# Shaping a minibinder against a Mesorhizobium DUF4406 protein

The target is a DUF4406 domain-containing protein from an unclassified Mesorhizobium, or possibly one domain of it. The site spans an exposed helix, a strand and nearby loops.

Target sequence: MDAKVIYLAGPMRGYPEFNYPAFINAAHKLRLAGFMVLNPAEVNHHSSGIRACMTVDMAMICQQAEGIVLLPGWEGSSGARAEVALAECIGIPVKLISEVL

Starting binder, 90 residues: SIDFIFRNLLASLLGQLKVLKKRSPPKDQKIIRKAMKKVEKIMRGEETAEEVLEIIREIRELMEQVEGVYPLIFESIDELERMVEEELAQ

The predicted pose of the binder on its target:
């Protein structure tokens, strides 16, 4: 993956602890691999509404991301699917985490 | 380079602390915030290796007071400590 700044996408709502362990583990591995990681788990508060969270997330993708890396289970997440559609619209690559690590 | 790996590990630890703080009670949030400030101090890069090692140990002591700490946080602290100890041994 040629992108250096990547946005980490995956399911959060409906998972134990908002899937925070998966997000911190993935971000850790990606950072040690040399990526700059935009991690929604680090910037959003789980008590915020979906509109507020997506506003922040979409801004990170549009303004900073050079690619998206997907965690397992992203297909069942409407937020992650929306972020993939946005990536396609703005022309940045989308990869599964298994394809990057 | 070791400096590259060390900086990325610091960034990762800071991110892990941010996530933990959000799900922690107020008393633990105060402790976690103190730990975050110490990580940020190391990231500024103005301390000697000996001073950095001492700060890492302070971070561990703070996090030992917090409940429900993700194991990755202690693993990251341990790795940072080992890297600095190796540098000092050279």
């Amino acid at each position: 993956m040629d992108a250096k700044v990547i946005y980490l996408a995956g399911p959060m709502r409906g998972y134990p602890e908002f899937n925070y362990p998966a997000f911190i583990n993935a971000a850790h591995k990606l950072r040690l691999a040399g990526f700059m990681v935009l991690n929604p788990a680090e910037v959003n508060h789980h008590s915020s509404g979906i509109r507020a969270c997506m506003t922040v997330d979409m801004a990170m993708i549009c303004q900073q991301a050079e690619g998206i890396v997907l965690l397992p289970g992203w297909e069942g997440s409407s937020g992650a699917r929306a972020e993939v559609a946005l990536a396609e619209c703005i022309g940045i690559p989308v990869k599964l985490i298994s394809e990057v690590l | 380079s070791i400096d590259f790996i060390f900086r990325n590990l610091l960034a990762s630890l800071l991110g892990q602390l941010k996530v933990l703080k959000k799900r922690s009670p107020p008393k633990d949030q105060k402790i976690i915030r103190k730990a975050m400030k110490k990580v940020e101090k190391i990231m500024r890069g103005e301390e000697t290796a000996e001073e950095v090692l001492e700060i890492i140990r302070e971070i561990r002591e703070l996090m030992e007071q917090v409940e429900g700490v993700y194991p990755l946080i202690f693993e990251s602290i341990d790795e940072l400590e080992r890297m600095v100890e190796e540098e000092l041994a050279q």

All structures and binding effects here are computed, and only experiments could confirm them. Every replacement is made in the binder, and each design is built from and compared with the best design so far, initially the starting binder.

## 1. Position 9

What is the net effect on binding of asparagine in place of Leu9?

Prediction: A large net loss. Leu9, on the binder's first helix, rests against target Leu32; with asparagine, no reliable complex emerges. A polar amide probably suits this hydrophobic contact poorly.

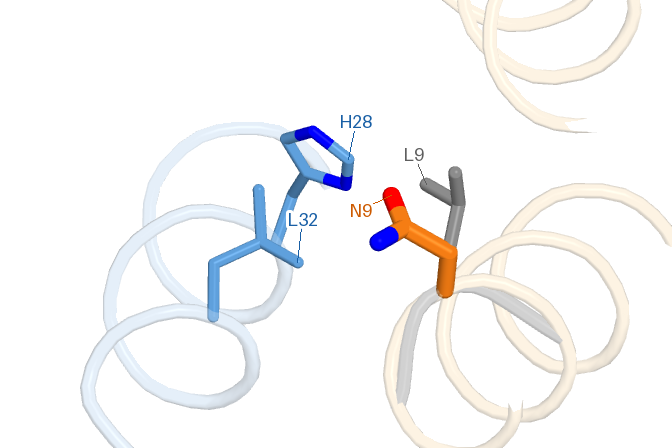
Asparagine in place of Leu9, overlaid on the earlier pose near target His28 and Leu32, with the old side chain gray, the new orange and target residues blue. In every panel, a dashed line is a polar contact in that particular model; a bond that most other predictions lack is treated as absent in the text.

## 2. Positions 4, 12 and 70

True or false: threonine in place of Phe4, alanine in place of Ser12 and arginine in place of Tyr70 would cost binding.

Prediction: True, much binding is lost. Originally Phe4 covers target Gly34, Ser12 hydrogen-bonds to target His28, and the loop residue Tyr70 meets target Ile24. The variant has no dependable pose. Removing two rings and a hydroxyl could each contribute.

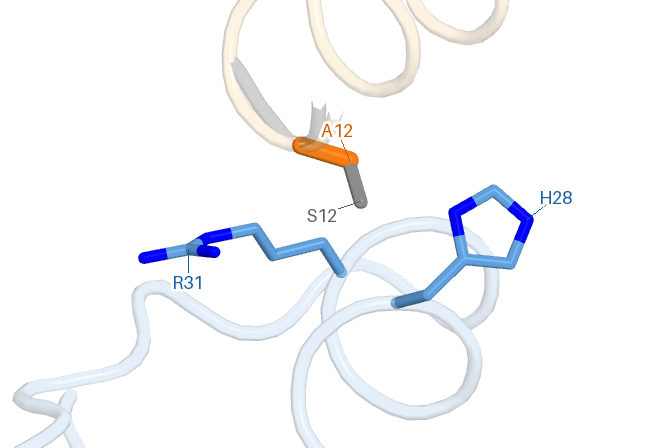
Alanine in place of Ser12, overlaid on the earlier pose near target His28 and Arg31.

## 3. Positions 11, 16 and 70

How would you characterise the impact on the bound state of glutamate in place of Ala11, alanine in place of Gln16 and phenylalanine in place of Tyr70?

Prediction: It is destabilised. Ala16 cannot make glutamine's hydrogen bond to target His28, a possible cause, and binder Leu72 loses target Asn25. Phe70 still meets target Ile24, while Glu11, like alanine, only grazes target Arg31.

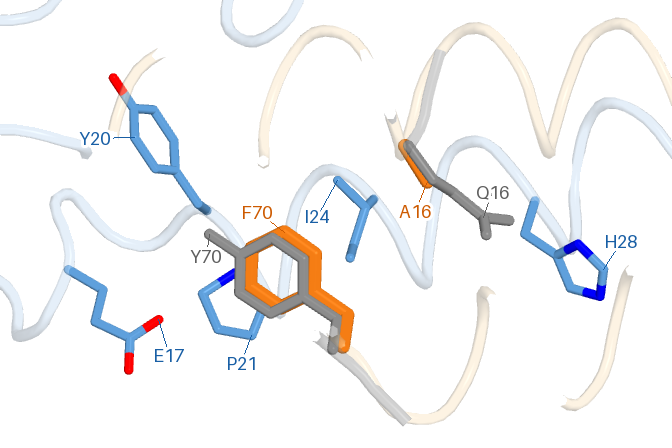
Phenylalanine in place of Tyr70 and alanine in place of Gln16, near target Ile24 and His28.

## 4. Positions 18, 22 and 72

What happens to binding with arginine in place of Lys18, phenylalanine in place of Lys22 and alanine in place of Leu72?

Prediction: A large net loss, with no credible pose. Lys22 hydrogen-bonds to the target backbone at Ala41 and Asn44, which a phenyl ring cannot do. Alanine also offers little of Leu72's cover over target Ile24, Asn25 and His28. Either could matter; Lys18 only skims target Glu42.

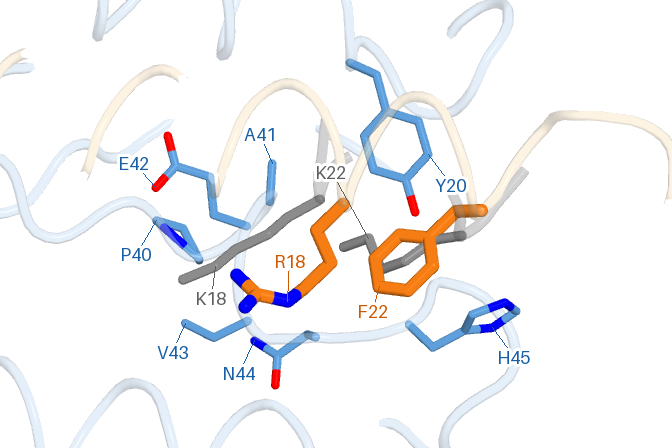
Phenylalanine in place of Lys22 and arginine in place of Lys18, near target Ala41, Glu42, Asn44 and His45.

## 5. Positions 4, 9 and 72

True or false: lysine in place of Phe4, with phenylalanine in place of both Leu9 and Leu72, would weaken binding.

Prediction: True, by a wide margin, and the binder's placement becomes uncertain. Rings may crowd target Leu32 and Ile24, where the leucines fit, while lysine brings charge to the nonpolar contact with target Gly34. These effects cannot be separated.

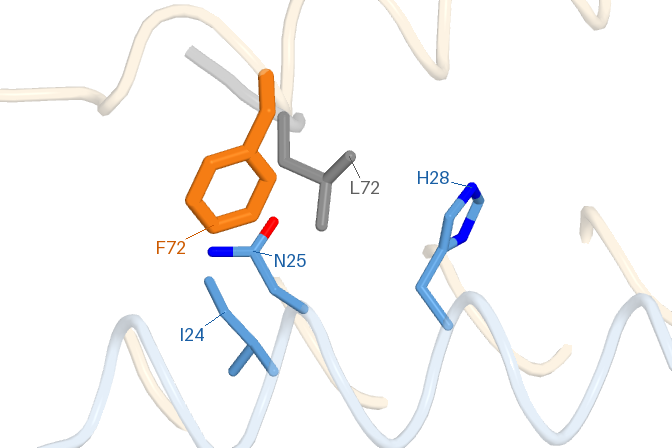
Phenylalanine in place of Leu72, overlaid on the earlier pose near target Ile24, Asn25 and His28.

## 6. Positions 5, 23 and 72

How does the bound state respond to leucine in place of Ile5, valine in place of Arg23 and valine in place of Leu72?

Prediction: It is stabilised, and this becomes the best design so far. Leu5 settles against target Leu32, which isoleucine hardly reaches. Val23 keeps target Tyr20 but gives up arginine's salt bridge to target Glu17. Val72, on the fourth helix, keeps target Ile24 and His28 but not Asn25.

Binder Asn8 gains a hydrogen bond to the target's Phe35 backbone, and Lys22 gains one to target Tyr20, though Ser12 and Lys22 each shed some packing. The three replacements may together seat the binder better.

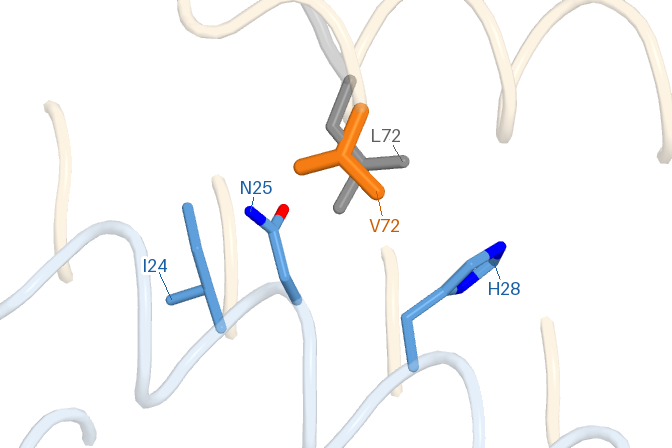
Valine in place of Leu72, near target Ile24, Asn25 and His28.

## 7. Positions 15, 22 and 23

What is the net effect of aspartate in place of Gly15, arginine in place of Lys22 and glutamine in place of Val23?

Prediction: A large loss of binding, leaving no trustworthy pose. Gly15 lies near target Glu42, which could repel aspartate. Arginine keeps the charge but may not fit lysine's hydrogen-bonding arrangement, and glutamine makes the contact with target Tyr20 more polar.

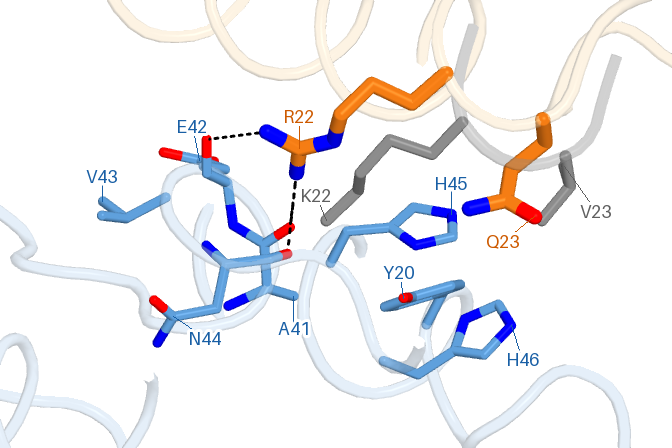
Arginine in place of Lys22 and glutamine in place of Val23, near target Tyr20, Ala41 and Asn44.

## 8. Position 11

True or false: valine in place of Ala11 would cost some binding.

Prediction: False; it gains binding, and Val11 is carried forward. Both side chains only brush target Arg31, so the contacts do not explain the gain.

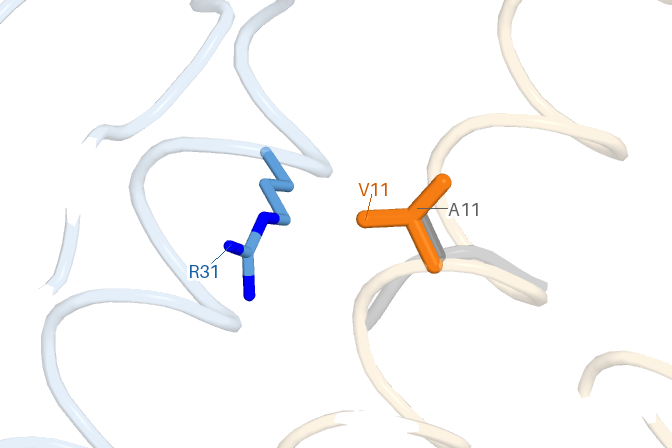
Valine in place of Ala11, near target Arg31.

## 9. Positions 2, 9 and 76

How would you characterise the bound state with methionine in place of Ile2, isoleucine in place of Leu9 and threonine in place of Ser76?

Prediction: It is stabilised, and all three replacements are kept. Ser76 scarcely reaches target His28, whereas threonine both hydrogen-bonds to it and nestles against it. Ile9 preserves the hydrophobic contact with target Leu32, and position 2 still has no lasting target contact.

Binder Ser12 regains packing against target His28 and adds a hydrogen bond to target Arg31, while Gln16 loses its bond to the histidine. This rearrangement plausibly helps, but no replacement can be credited alone.

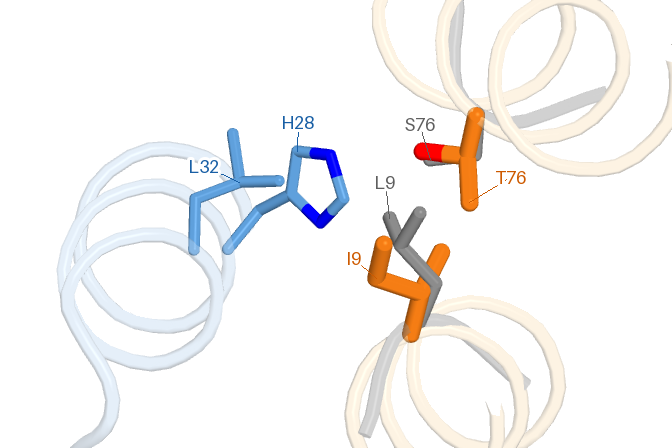
Isoleucine in place of Leu9 and threonine in place of Ser76, near target His28 and Leu32.

## 10. Positions 33, 72 and 82

What is the net effect on binding of glutamate in place of Arg33, isoleucine in place of Val72 and lysine in place of Arg82?

Prediction: Essentially none, so the best design so far stands. Positions 33 and 82 make no persistent target contact either way. Ile72 covers target Ile24 and His28 as valine does, although binder Thr76 loses its hydrogen bond to that histidine.

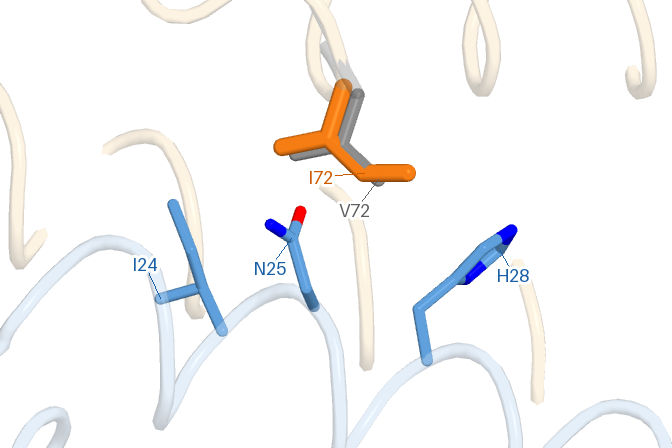
Isoleucine in place of Val72, near target Ile24, Asn25 and His28.

## 11. Positions 22, 23 and 79

True or false: leucine in place of both Lys22 and Val23, with isoleucine in place of Glu79, would cost binding.

Prediction: True, binding is lost. Leu22 keeps target His45 but forfeits lysine's hydrogen bonds to target Tyr20, Ala41 and Asn44. Ile79 trades a hydrogen bond to target His28 for contact with target Leu32, while Leu23 still meets target Tyr20. The added hydrophobic surface apparently fails to repay the lost polar contacts.

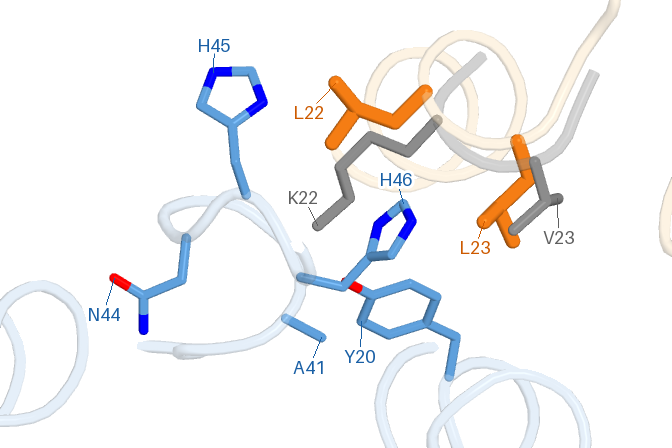
Leucine in place of Lys22 and Val23, near target Tyr20, Ala41, Asn44 and His45.

## 12. Positions 12, 15 and 79

What impact do alanine in place of both Ser12 and Gly15, and aspartate in place of Glu79, have on the bound state?

Prediction: It is greatly destabilised. Ala12 touches target Arg31 but loses serine's hydrogen bonds to it and to target His28. Ala15 now presses on target Glu42, and Asp79 keeps the bond to target His28.

Although Ile9 and Val72 gain contacts, Phe4 leaves target Gly34 and Met36, and Asn8 loses its bond to the target's Arg31 backbone. The missing hydroxyl or the added methyl at position 15 may shift the first helix.

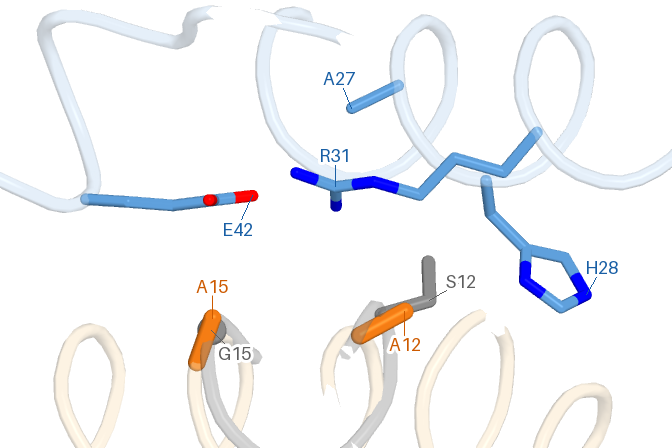
Alanine in place of Ser12 and Gly15, near target His28, Arg31 and Glu42.

## 13. Positions 18, 19 and 70

What is the net effect of glutamate in place of Lys18, isoleucine in place of Val19 and histidine in place of Tyr70?

Prediction: A net loss in binding. Tyr70 by now hydrogen-bonds to target Glu17 and lies against target Pro21 and Ile24; histidine keeps only the proline. Ile19 retains valine's contacts, and Glu18 sits marginally near target Glu42, possibly meeting repulsion. Binder Ser12 and Lys22 also lose their bonds to target Arg31 and Tyr20, respectively, so several causes are possible.

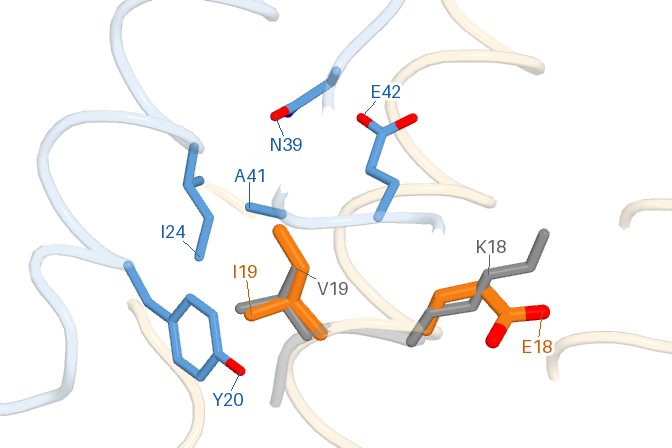
Isoleucine in place of Val19 and glutamate in place of Lys18, near target Tyr20, Ile24, Ala41 and Glu42.

## 14. Position 70

True or false: valine in place of Tyr70 would cost some binding.

Prediction: True, binding weakens. Valine holds none of tyrosine's contacts with target Glu17, Pro21 and Ile24. This lone replacement suggests that the loop needs the reach of tyrosine's ring and hydroxyl.

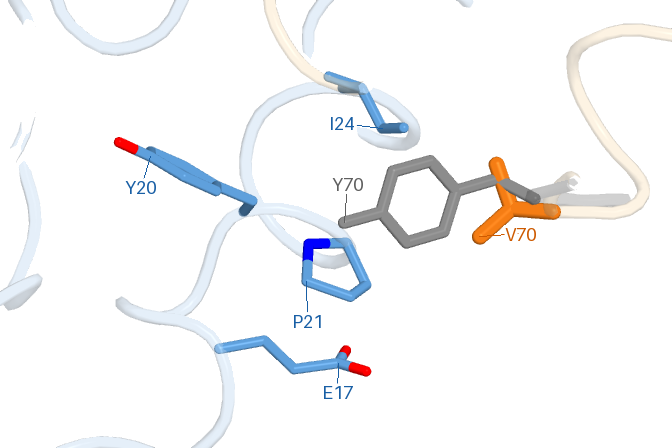
Valine in place of Tyr70, near target Glu17, Pro21 and Ile24.

## 15. Positions 19, 23 and 79

How would you characterise the bound state with arginine in place of Val19, tyrosine in place of Val23 and glutamine in place of Glu79?

Prediction: It is severely destabilised, with no convincing pose. Val19 fits among target Tyr20, Ile24, Ala41 and Glu42, probably too snugly for arginine. Tyrosine may also crowd target Tyr20, and glutamine removes the charge beside target His28.

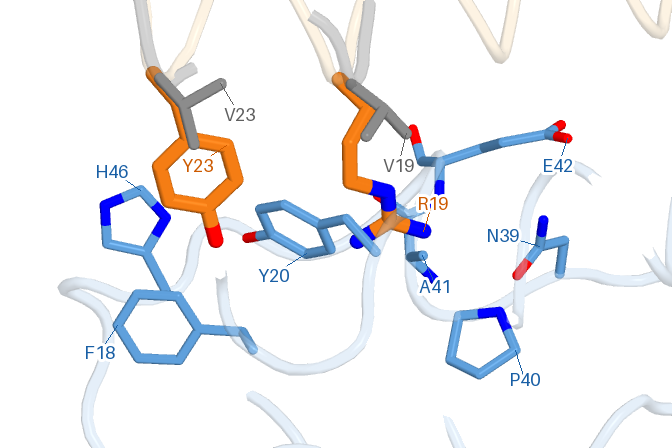
Arginine in place of Val19 and tyrosine in place of Val23, overlaid on the earlier pose near target Tyr20, Ala41 and Glu42.

## 16. Position 11

What is the net effect on binding of isoleucine in place of Val11?

Prediction: No appreciable effect, and valine stays. The longer side chain still only skims target Arg31.

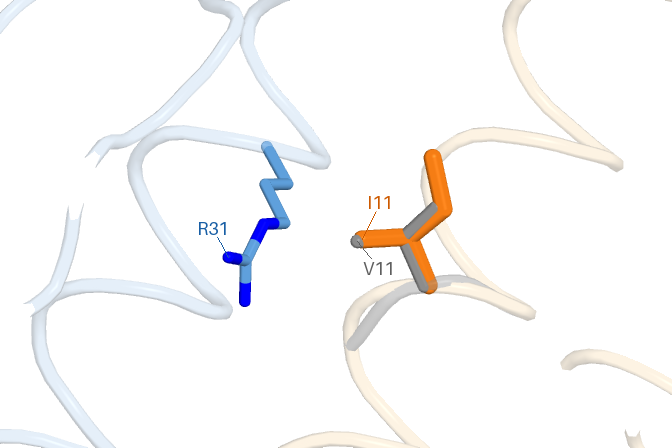
Isoleucine in place of Val11, near target Arg31.

## What the target wants from a binder

The best design overall is design 9, which includes the replacements from designs 6 and 8. It has a confidently modelled interface and is predicted to bind far better than the starting binder.

Final sequence: SMDFLFRNILVSLLGQLKVLKKVSPPKDQKIIRKAMKKVEKIMRGEETAEEVLEIIREIRELMEQVEGVYPVIFETIDELERMVEEELAQ

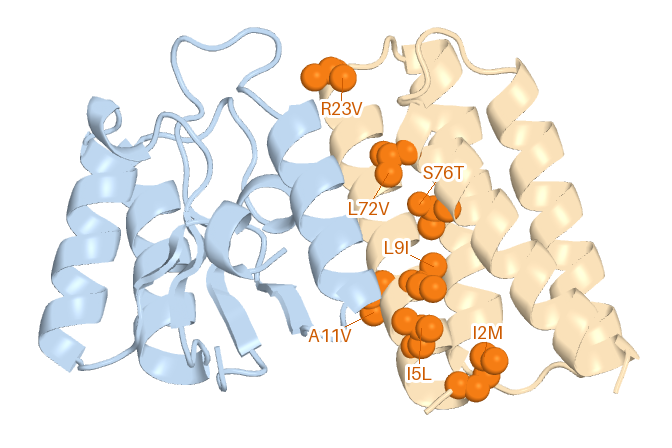
The final complex, with the target pale blue, the binder pale orange and side chains that differ from the start as orange spheres.

The predictions favor compact hydrophobic side chains along the site: Leu5 and Ile9 against target Leu32, Val19 and Val23 against target Tyr20, and valine or isoleucine at 72 over target Ile24 and His28. Rings suit the ends, with Phe4 over target Gly34 and Met36, and Tyr70 spanning target Glu17, Pro21 and Ile24. Valine or isoleucine is favored at 11, for unclear reasons.

The favored polar anchors are Ser12, Thr76 and Glu79 around target His28, Asn8 on the target backbone at Arg31 and Phe35, and Lys22 reaching target Tyr20 and the backbone at Ala41 and Asn44.

The clearest things to avoid, each tested alone, are asparagine at 9 and valine at 70. Combined replacements also argue, less directly, against removing Phe4, Ser12 or Lys22, enlarging Gly15, and putting bulky side chains at 9, 19 or 72.